Researcher: The target is the acyl carrier protein AcpXL from Gammaproteobacteria.

Target sequence: MNHQDVVAKLIELVTPFAEGRALVINETTGITSELGLDSLKVMDLVVAVEDEFDISVPINALAEVRTVGDFASLIQKSAG

Starting antibody Fv: VH: EVKLVESGGDLVKPGGSLKLSCAASGFKLSNFYMSWVRQTPDKRLEWVATIEPKDGETYYPDSVKGRFTISRDNAKNTLYLQIDSLKSEDTAIYFCAREGTALIFGYWGQGTSVTVSS VL: DIVMTQSPATLSVTPGDRVSLSCRASQTGELGVHWYQQKSHESPRLLIKFFARLESGIPSRFSGSGSGSDFTLSINSVEPEDVGVYYCQNDYDGLVTFGGGTKLEIK

Structure prediction before any mutation:
């Protein structure tokens, strides 16, 4: 799965968490900063990602994830 | 469908060794944290080993470190637990589990029984 | 070391009762604890993650709550099929610790 395919799928997973926001979601979108997710909602998103991509997301690697694009890159590494 | 099937449990003497297997199907084992969790006769649950996806870094609690070795064979999609220098305290049912983020054990096998007795 | 204390050790109840099971962690991460059910002769089954999030396929009579170091699993109307042992699980500093379990029985 190439980077843009992962980004597209990840945007689908993130969209419910952006409900009520007038926000265009793309790979530069900040996961906590722009989507307003607290720690529990971030973990809800992570669980959805793990289910969608059939991977485990390393918890120590999540600290480096700031944007949708960062998360997509981590998913690619974990699936590759 | 995710499925985990453990095998290799036996009656063994103290000081012996045993290798447990966990056959995985429905997912690529190397993409997940995989763990062994045991249940002792008093029904307590104890985590005993984890292997990371991809790079295969391994982790153990101090209680078993040096005696237990988790490993996998990606071609066979099979997880292993080697138990050396067996002690009576190692008597338990050993479960294979697929681990998610935050060490959540969402899928468990049925377990294999290890009894350590003179 | 993390100590997980579950209480009571055993609950004997009548179907339809509302019950609460307690779990106290000596230290816990911000995501709280996870809860598992184990029925007789079965493997543990994940019920609740992140102290309050119900796992897919788990009946809505189960719920979780908690704050700080104190967590509760509730069953608002116990059914006979709920008999089993309930475990809480903490992850702190990369170590996994389970509570000693609460056995739920039907009178």
């Amino acid at each position: 799965m190439n980077h843009q395919d992962v980004v597209a799928k990840l945007i689908e997973l993130v969209t419910p968490f952006a409900e009520g926001r007038a926000l265009v979601i793309n790979e530069t979108t900040g996961i906590t900063s722009e989507l307003g997710l607290d720690s529990l909602k971030v973990m809800d998103l992570v669980v959805a990602v793990e289910d969608e991509f059939d991977i485990s997301v390393p918890i120590n690697a999540l600290a480096e994830v700031r944007t949708v694009g960062d998360f997509a890159s981590l998913i690619q590494k974990s699936a590759g | 469908e995710v499925k985990l099937v453990e095998s290799g449990g036996d009656l063994v003497k103290p000081g012996g060794s045993l290798k447990l297997s966990c056959a995985a199907s429905g997912f690529k084992l190397s993409n997940f944290y995989m763990s062994w969790v045991r249940q002792t006769p008093d029904k307590r649950l104890e985590w005993v080993a984890t292997i990371e996806p991809k790079d295969g870094e391994t982790y153990y609690p101090d209680s078993v470190k040096g005696r237990f070795t988790i490993s996998r064979d990606n071609a066979k999609n099979t997880l292993y637990l080697q138990i050396d220098s067996l002690k009576s305290e190692d008597t338990a049912i050993y479960f294979c589990a697929r681990e998610g983020t935050a060490l959540i054990f969402g899928y468990w096998g049925q377990g294999t029984s290890v009894t350590v007795s003179s | 070391d993390i100590v997980m204390t579950q209480s009571p050790a055993t609950l004997s109840v009548t179907p339809g009762d509302r019950v609460s099971l307690s779990c106290r962690a000596s230290q816990t991460g911000e995501l709280g604890v996870h809860w598992y059910q184990q029925k007789s002769h079965e493997s543990p089954r994940l019920l609740i993650k992140f102290f309050a999030r119900l796992e897919s396929g788990i009946p809505s009579r189960f719920s979780g709550s908690g704050s700080g170091s104190d967590f509760t699993l509730s069953i608002n109307s116990v059914e006979p099929e709920d008999v089993g042992v309930y475990y809480c699980q903490n992850d702190y500093d990369g170590l996994v610790t389970f509570g000693g379990g609460t056995k739920l029985e039907i009178k």

Modeller: All the structures and binding effects here come from computation, not measurement.

Researcher: Numbering sequentially along the heavy chain (HC) and light chain (LC), what does HC Y33->W / LC D93->E do?

Modeller: It is predicted to weaken binding. The pair enlarges an aromatic ring in CDR-H1 and lengthens an acidic side chain in CDR-L3. Neither the start nor this variant docks reliably, so contacts cannot explain the difference. The start remains the parent sequence.

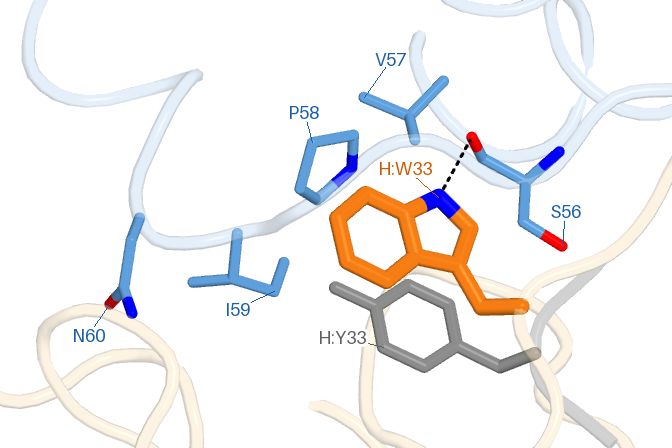
HC Y33->W near target S56 to N60, with the old side chain gray, the new one orange and target residues blue. Each close-up shows one of several predicted models, with close polar atoms joined by dashes; the description keeps to bonds found in a majority of the models.

Researcher: What about HC N31->P / HC F32->Y / LC R53->I?

Modeller: That variant scores below the parent sequence. Proline removes a backbone NH from CDR-H1, tyrosine adds a hydroxyl beside it, and isoleucine takes a charge from CDR-L2. With the docking still uncertain, I cannot say which matters.

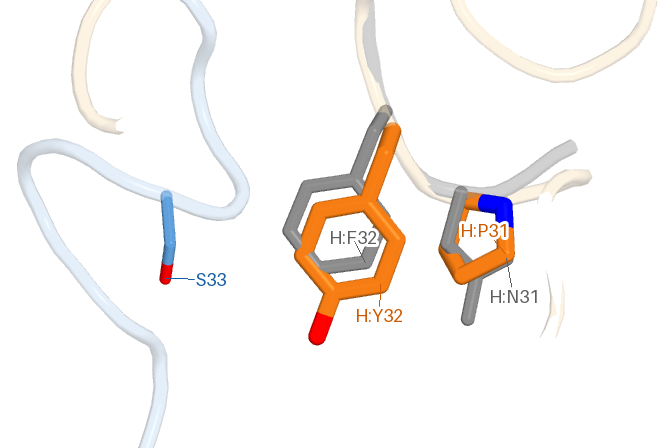
HC N31->P / HC F32->Y near target S33, with the earlier binder overlaid on the variant's pose.

Researcher: And HC Y33->M alone?

Modeller: The predicted effect is negative. A flexible, nonpolar chain replaces the ring, but there is no dependable interface to interpret.

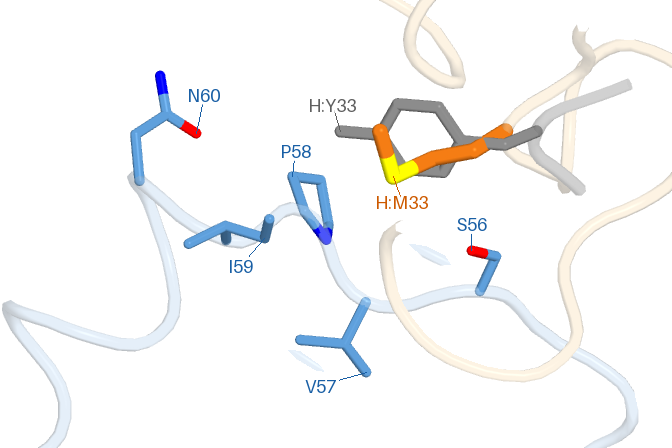
HC Y33->M beside target S56, V57, P58, I59 and N60.

Researcher: How does HC K54->D, in CDR-H2, fare?

Modeller: It is computed to be unfavorable. An added negative charge might suit this acidic target poorly, but the pose is too uncertain to show that.

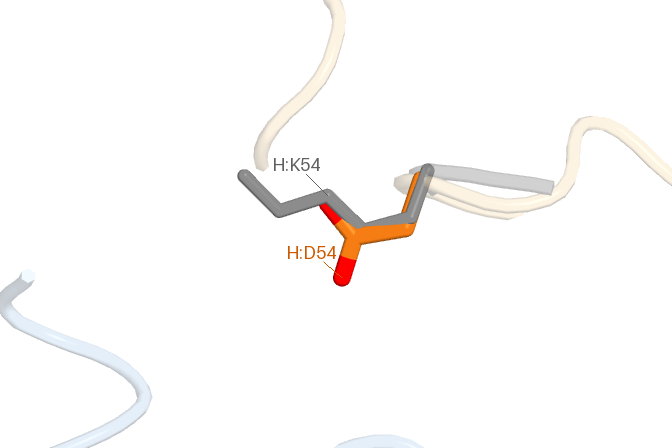
HC K54->D, with the earlier binder overlaid on the variant's pose and no target residue close enough to draw.

Researcher: What happens with HC Y33->F / HC K54->R / HC G100->E?

Modeller: The combination scores below the parent sequence. It removes a hydroxyl, swaps one base for another and adds an acid to CDR-H3. Again no trustworthy pose emerges to explain the result, and the starting sequence stays.

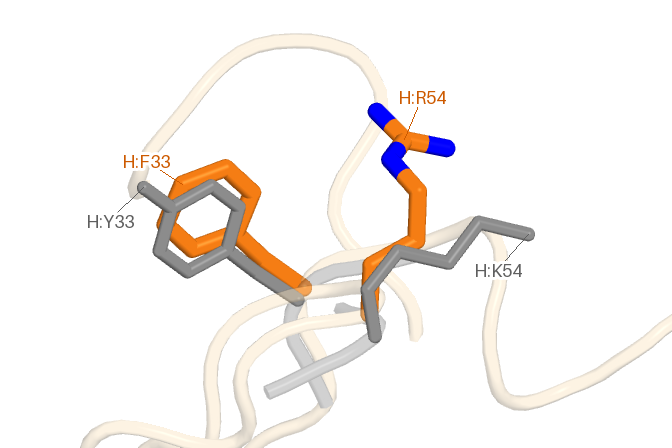
HC Y33->F / HC K54->R, with the earlier binder overlaid on the variant's pose and no target residue within drawing range.

Researcher: What does HC F32->N / LC F51->A give?

Modeller: It is predicted to strengthen binding, and the antibody now settles into a defined pose. HC N32, in CDR-H1, hydrogen-bonds to the backbone of target D54 and rests against I55. A small amide suits an exposed loop backbone, offering a bond that phenylalanine's ring cannot make. LC A51, in CDR-L2, has no lasting contact, though losing its ring could help indirectly, so the credit cannot be divided. Both mutations enter the parent sequence.

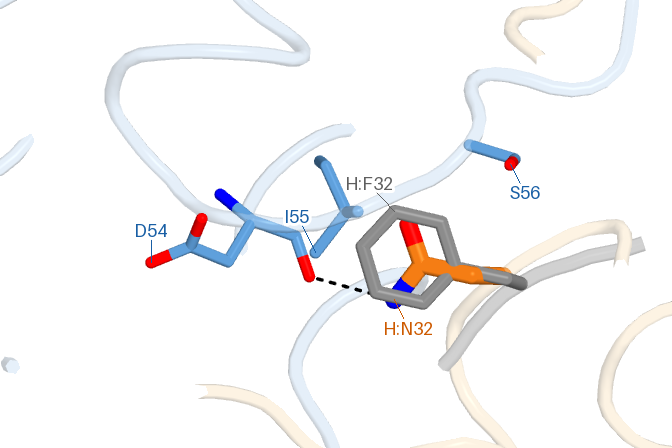
HC F32->N beside target D54, I55 and S56.

Researcher: On that background, what about HC Y33->W / HC G100->K?

Modeller: The predicted effect is strongly negative. In the parent sequence, HC Y33 lies against target S56 and bonds to it through its own backbone, while HC G100 only grazes E50. With both side chains enlarged, the defined pose disappears. Either mutation could be responsible.

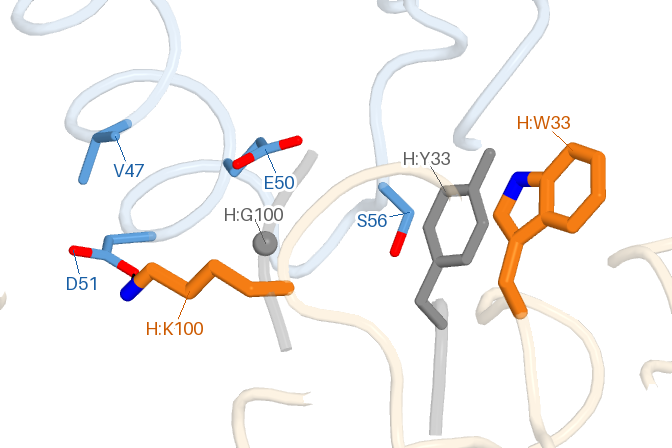
HC Y33->W / HC G100->K with target V47, E50, D51 and S56.

Researcher: And HC G100->A by itself?

Modeller: It scores far below the parent sequence and no longer docks reliably. Glycine's faint contact with target E50 does not explain that. Perhaps this version of CDR-H3 relies on its backbone freedom, and a methyl group offers nothing in return.

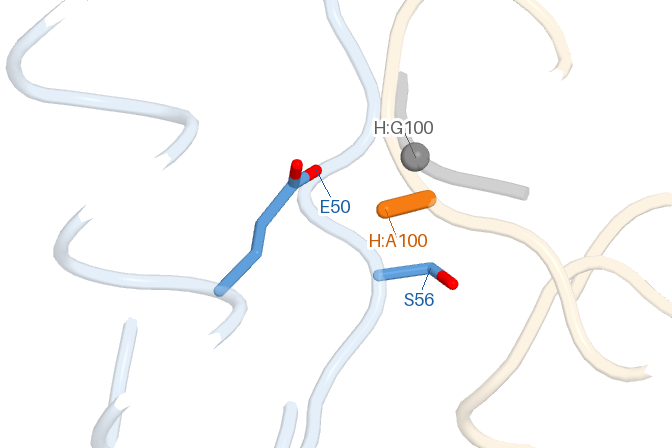
HC G100->A near target E50 and S56.

Researcher: What about the next position, HC T101->V?

Modeller: That is computed to be highly unfavorable. HC T101 hydrogen-bonds to target E50 through both backbone and side chain, bonds to the backbone of V57, and sits against I59. Valine has a similar shape but no hydroxyl, and the pose is lost. I infer that the loop, as it stands, depends on those side-chain bonds.

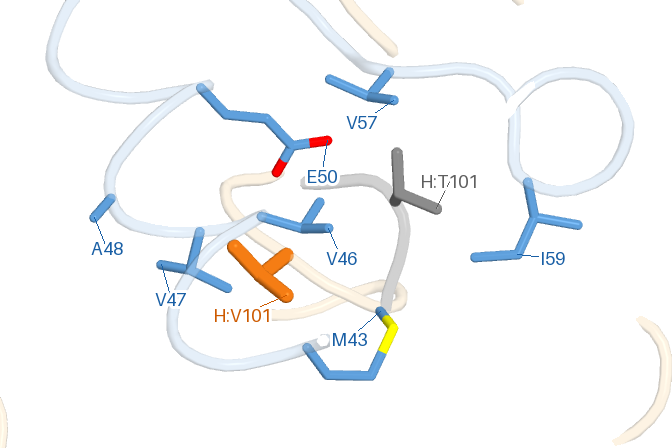
HC T101->V overlaid on the parent sequence's pose, among target M43, V46, E50, V57 and I59.

Researcher: How does HC Y33->W do alone on this parent sequence?

Modeller: It is predicted to weaken binding sharply, and the docking becomes unreliable. Tryptophan could in principle keep the backbone bond to target S56, so the ring's fit is the likelier problem. This mutation is also enough to account for the loss when it is paired with HC G100->K, which leaves the lysine's own effect unknown.

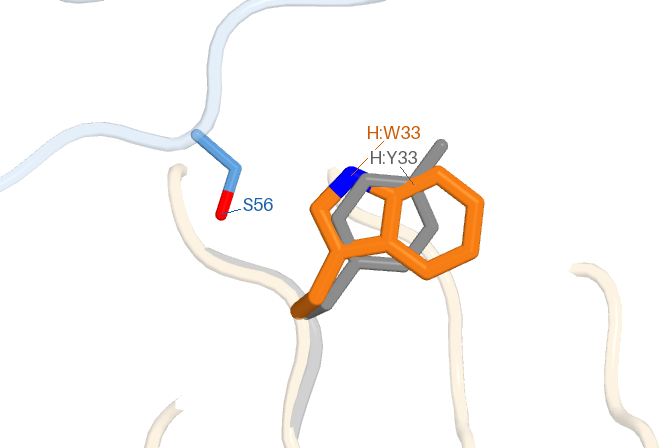
HC Y33->W overlaid on the parent sequence's pose, next to target S56.

Researcher: What comes of HC N31->V / HC N32->S?

Modeller: The variant scores well below the parent sequence, with no settled pose. HC N31 nestles against target I55 and A79, hydrogen-bonds to the A79 backbone, and pairs backbone to backbone with S56. HC N32 bonds to the D54 backbone. Valine has no polar side chain and serine has less reach, so the pair probably undoes this network.

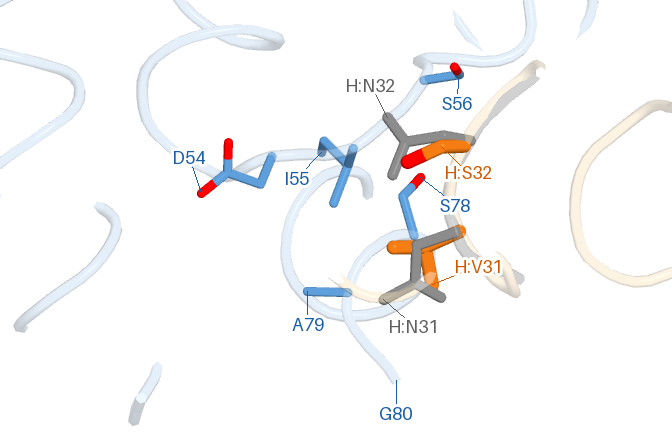
HC N31->V / HC N32->S overlaid on the parent sequence's pose, with target D54 to S56 and S78 to G80.

Researcher: On the light chain, what about LC K49->V / LC R53->K?

Modeller: The predicted effect is large and negative. LC K49, a framework residue, forms a salt bridge with target D44, and LC R53 in CDR-L2 leans on the same aspartate. Valine removes one charge, while lysine keeps the other but lacks arginine's broad, flat tip. The pose dissolves, plausibly because the hold on D44 loosens.

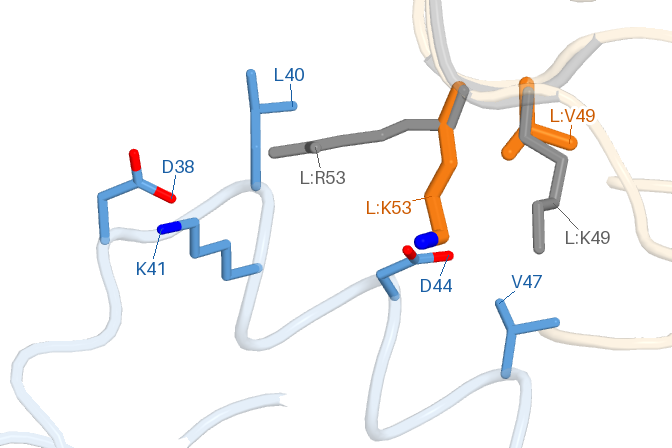
LC K49->V / LC R53->K overlaid on the parent sequence's pose, near target L40, K41, D44 and V47.

Researcher: And HC F27->N, in CDR-H1?

Modeller: It is computed to be unfavorable. The HC F27 ring lies against target D54, and with asparagine the docking is uncertain. Phenylalanine here often supports the fold of CDR-H1, so the cost may involve loop shape as well as lost contact.

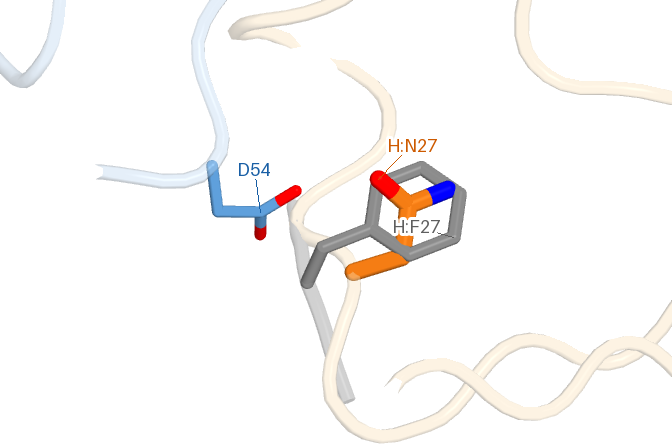
HC F27->N beside target D54.

Researcher: What does HC G26->Y / HC Y107->E / LC K49->E do?

Modeller: It is predicted to weaken binding greatly, leaving no reliable pose. HC G26 in CDR-H1 only brushes target D54, as HC Y107 in CDR-H3 does D51, while LC K49 has its salt bridge to D44. The new glutamates would face target acids, so repulsion is a reasonable guess, though the added tyrosine may contribute. The parent sequence is unchanged.

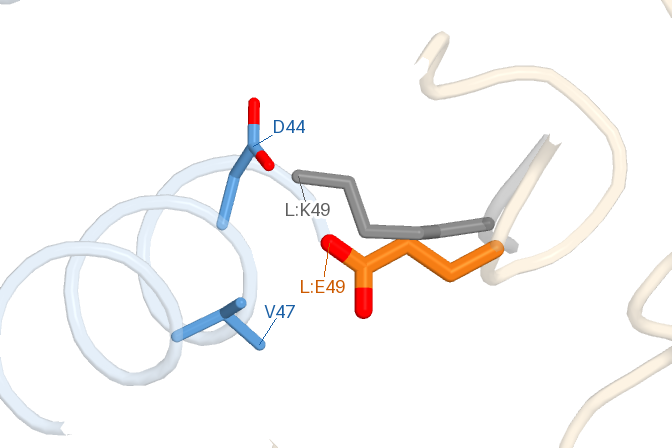
LC K49->E overlaid on the parent sequence's pose, near target D44 and V47.

Researcher: Within CDR-H3, what about HC G100->K / HC T101->V / HC L103->G?

Modeller: This variant scores far above the parent sequence and replaces it. HC K100 makes a salt bridge with target D51, where glycine merely skimmed E50. HC V101 gives up the hydroxyl bonds but keeps the backbone bond to E50 and fits against V46 and I59, a nonpolar patch that suits it. Position 103 has no steady contact before or after. The gain comes despite losing the salt bridges from HC R98 to target D51 and from LC K49 to D44.

Since HC T101->V alone is highly unfavorable, its effect evidently depends on its neighbors. The new glycine may restore flexibility given up at position 100, but no variant tests that separately.

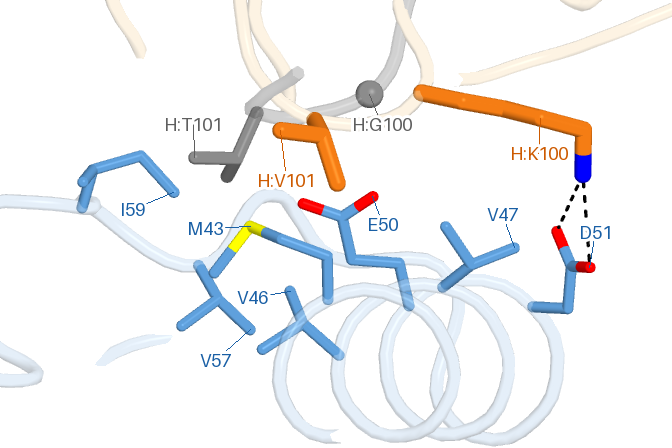
HC G100->K / HC T101->V among target V46, V47, E50, D51 and I59.

Researcher: From there, how does HC K54->N / HC Y107->H / LC K49->L fare?

Modeller: It is computed to be very unfavorable. HC K54 lies along target S78 and hydrogen-bonds to its backbone, which the shorter asparagine hardly reaches. HC Y107 now bonds to D51, and histidine loses that contact. LC K49 now rests on V47, which leucine only grazes. LC R53 gains contact with V47, but HC F27 slips off D54 and HC N31 off I55. Each replacement is shorter, so reach may be the shared problem.

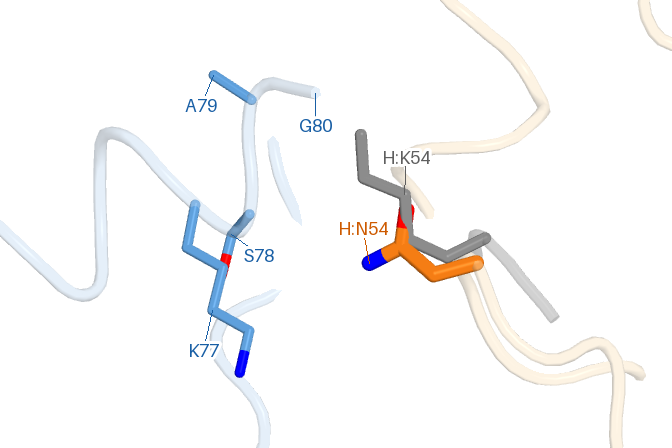
HC K54->N near target K77, S78, A79 and G80.

Researcher: What about HC E99->V, also in CDR-H3?

Modeller: The predicted effect is positive, and the mutation joins the parent sequence. Glutamate has only marginal contact with target S56, whereas HC V99 hydrogen-bonds to it through its backbone, and HC V101 gains packing against E50. Since the new bond comes from the backbone, valine probably helps by positioning the loop, and perhaps by removing a negative charge near an acidic surface.

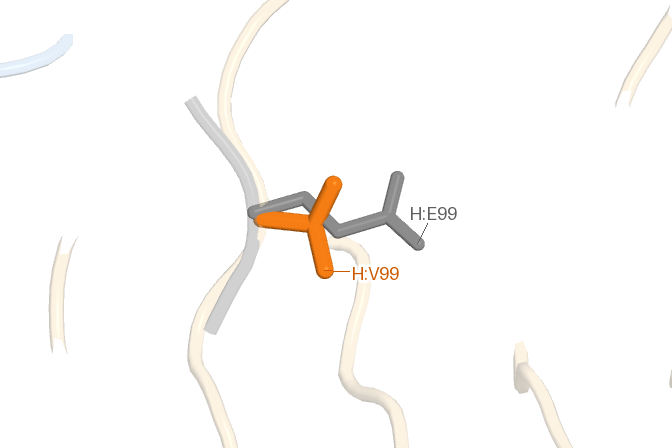
HC E99->V, with no target residue close enough to draw.

Researcher: And HC K54->N / HC V101->M / LC F50->Y?

Modeller: That scores far below the parent sequence. HC N54 again loses the bond to target S78, just skimming it, K77 and G80. HC M101 keeps valine's contacts with M43, V46 and I59 and the backbone bond to E50, but stops packing against E50. In CDR-L2, LC F50 covers target L40, M43 and V47, while tyrosine retains only M43, perhaps because a hydroxyl suits that greasy patch poorly. HC K100 moves against E50 and loses its D51 salt bridge, and HC R98 loses its E50 backbone bond and its packing against D54. No single mutation can be blamed.

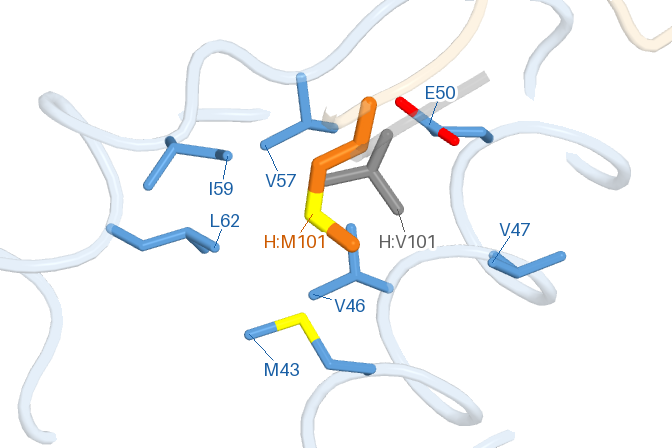
HC V101->M among target M43, V46, V47, E50, I59 and L62.

Researcher: Which design comes out best overall?

Modeller: The one carrying HC F32->N / HC E99->V / HC G100->K / HC T101->V / HC L103->G / LC F51->A. It scores far above the start and has a confidently predicted interface.

Final sequence: VH: EVKLVESGGDLVKPGGSLKLSCAASGFKLSNNYMSWVRQTPDKRLEWVATIEPKDGETYYPDSVKGRFTISRDNAKNTLYLQIDSLKSEDTAIYFCARVKVAGIFGYWGQGTSVTVSS VL: DIVMTQSPATLSVTPGDRVSLSCRASQTGELGVHWYQQKSHESPRLLIKFAARLESGIPSRFSGSGSGSDFTLSINSVEPEDVGVYYCQNDYDGLVTFGGGTKLEIK

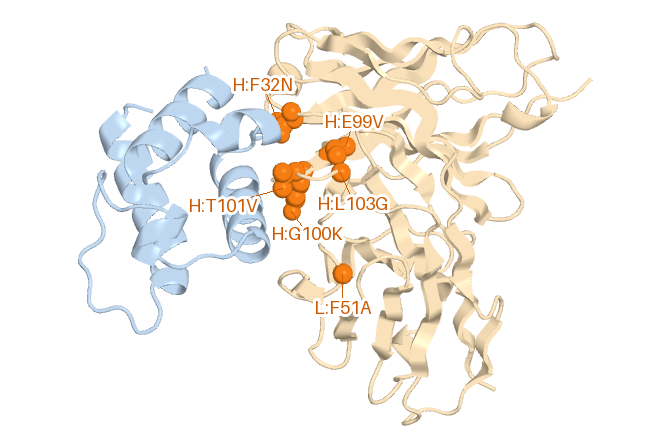
The final complex, with the target pale blue, the binder pale orange and side chains that differ from the start as orange spheres.

Researcher: So what does this target want from a binder?

Modeller: The predictions favor three kinds of contact. Along the target loop from D54 to S56 and near its C-terminus, they favor hydrogen bonds, many involving backbone. These come from the small amides HC N31 and N32, the backbones of HC Y33 and V99, and the long HC K54 reaching S78, with the rings of HC F27 and Y33 packed alongside.

For the target's acids, they favor positive charges: HC R98 at D54, HC K100 at D51 and LC R53 at D44, with HC Y107 also bonding to D51. For the nonpolar patch of target L40, M43, V46, V47 and I59, they favor HC V101, LC F50, LC L31 and the aliphatic stem of LC K49.

They argue against new acids facing this surface, tryptophan at HC 33, and shorter side chains where reach or packing matters, although much of that evidence comes from combined mutations. They also favor treating CDR-H3 as a unit, since valine at HC 101 scores well only alongside lysine at 100 and glycine at 103.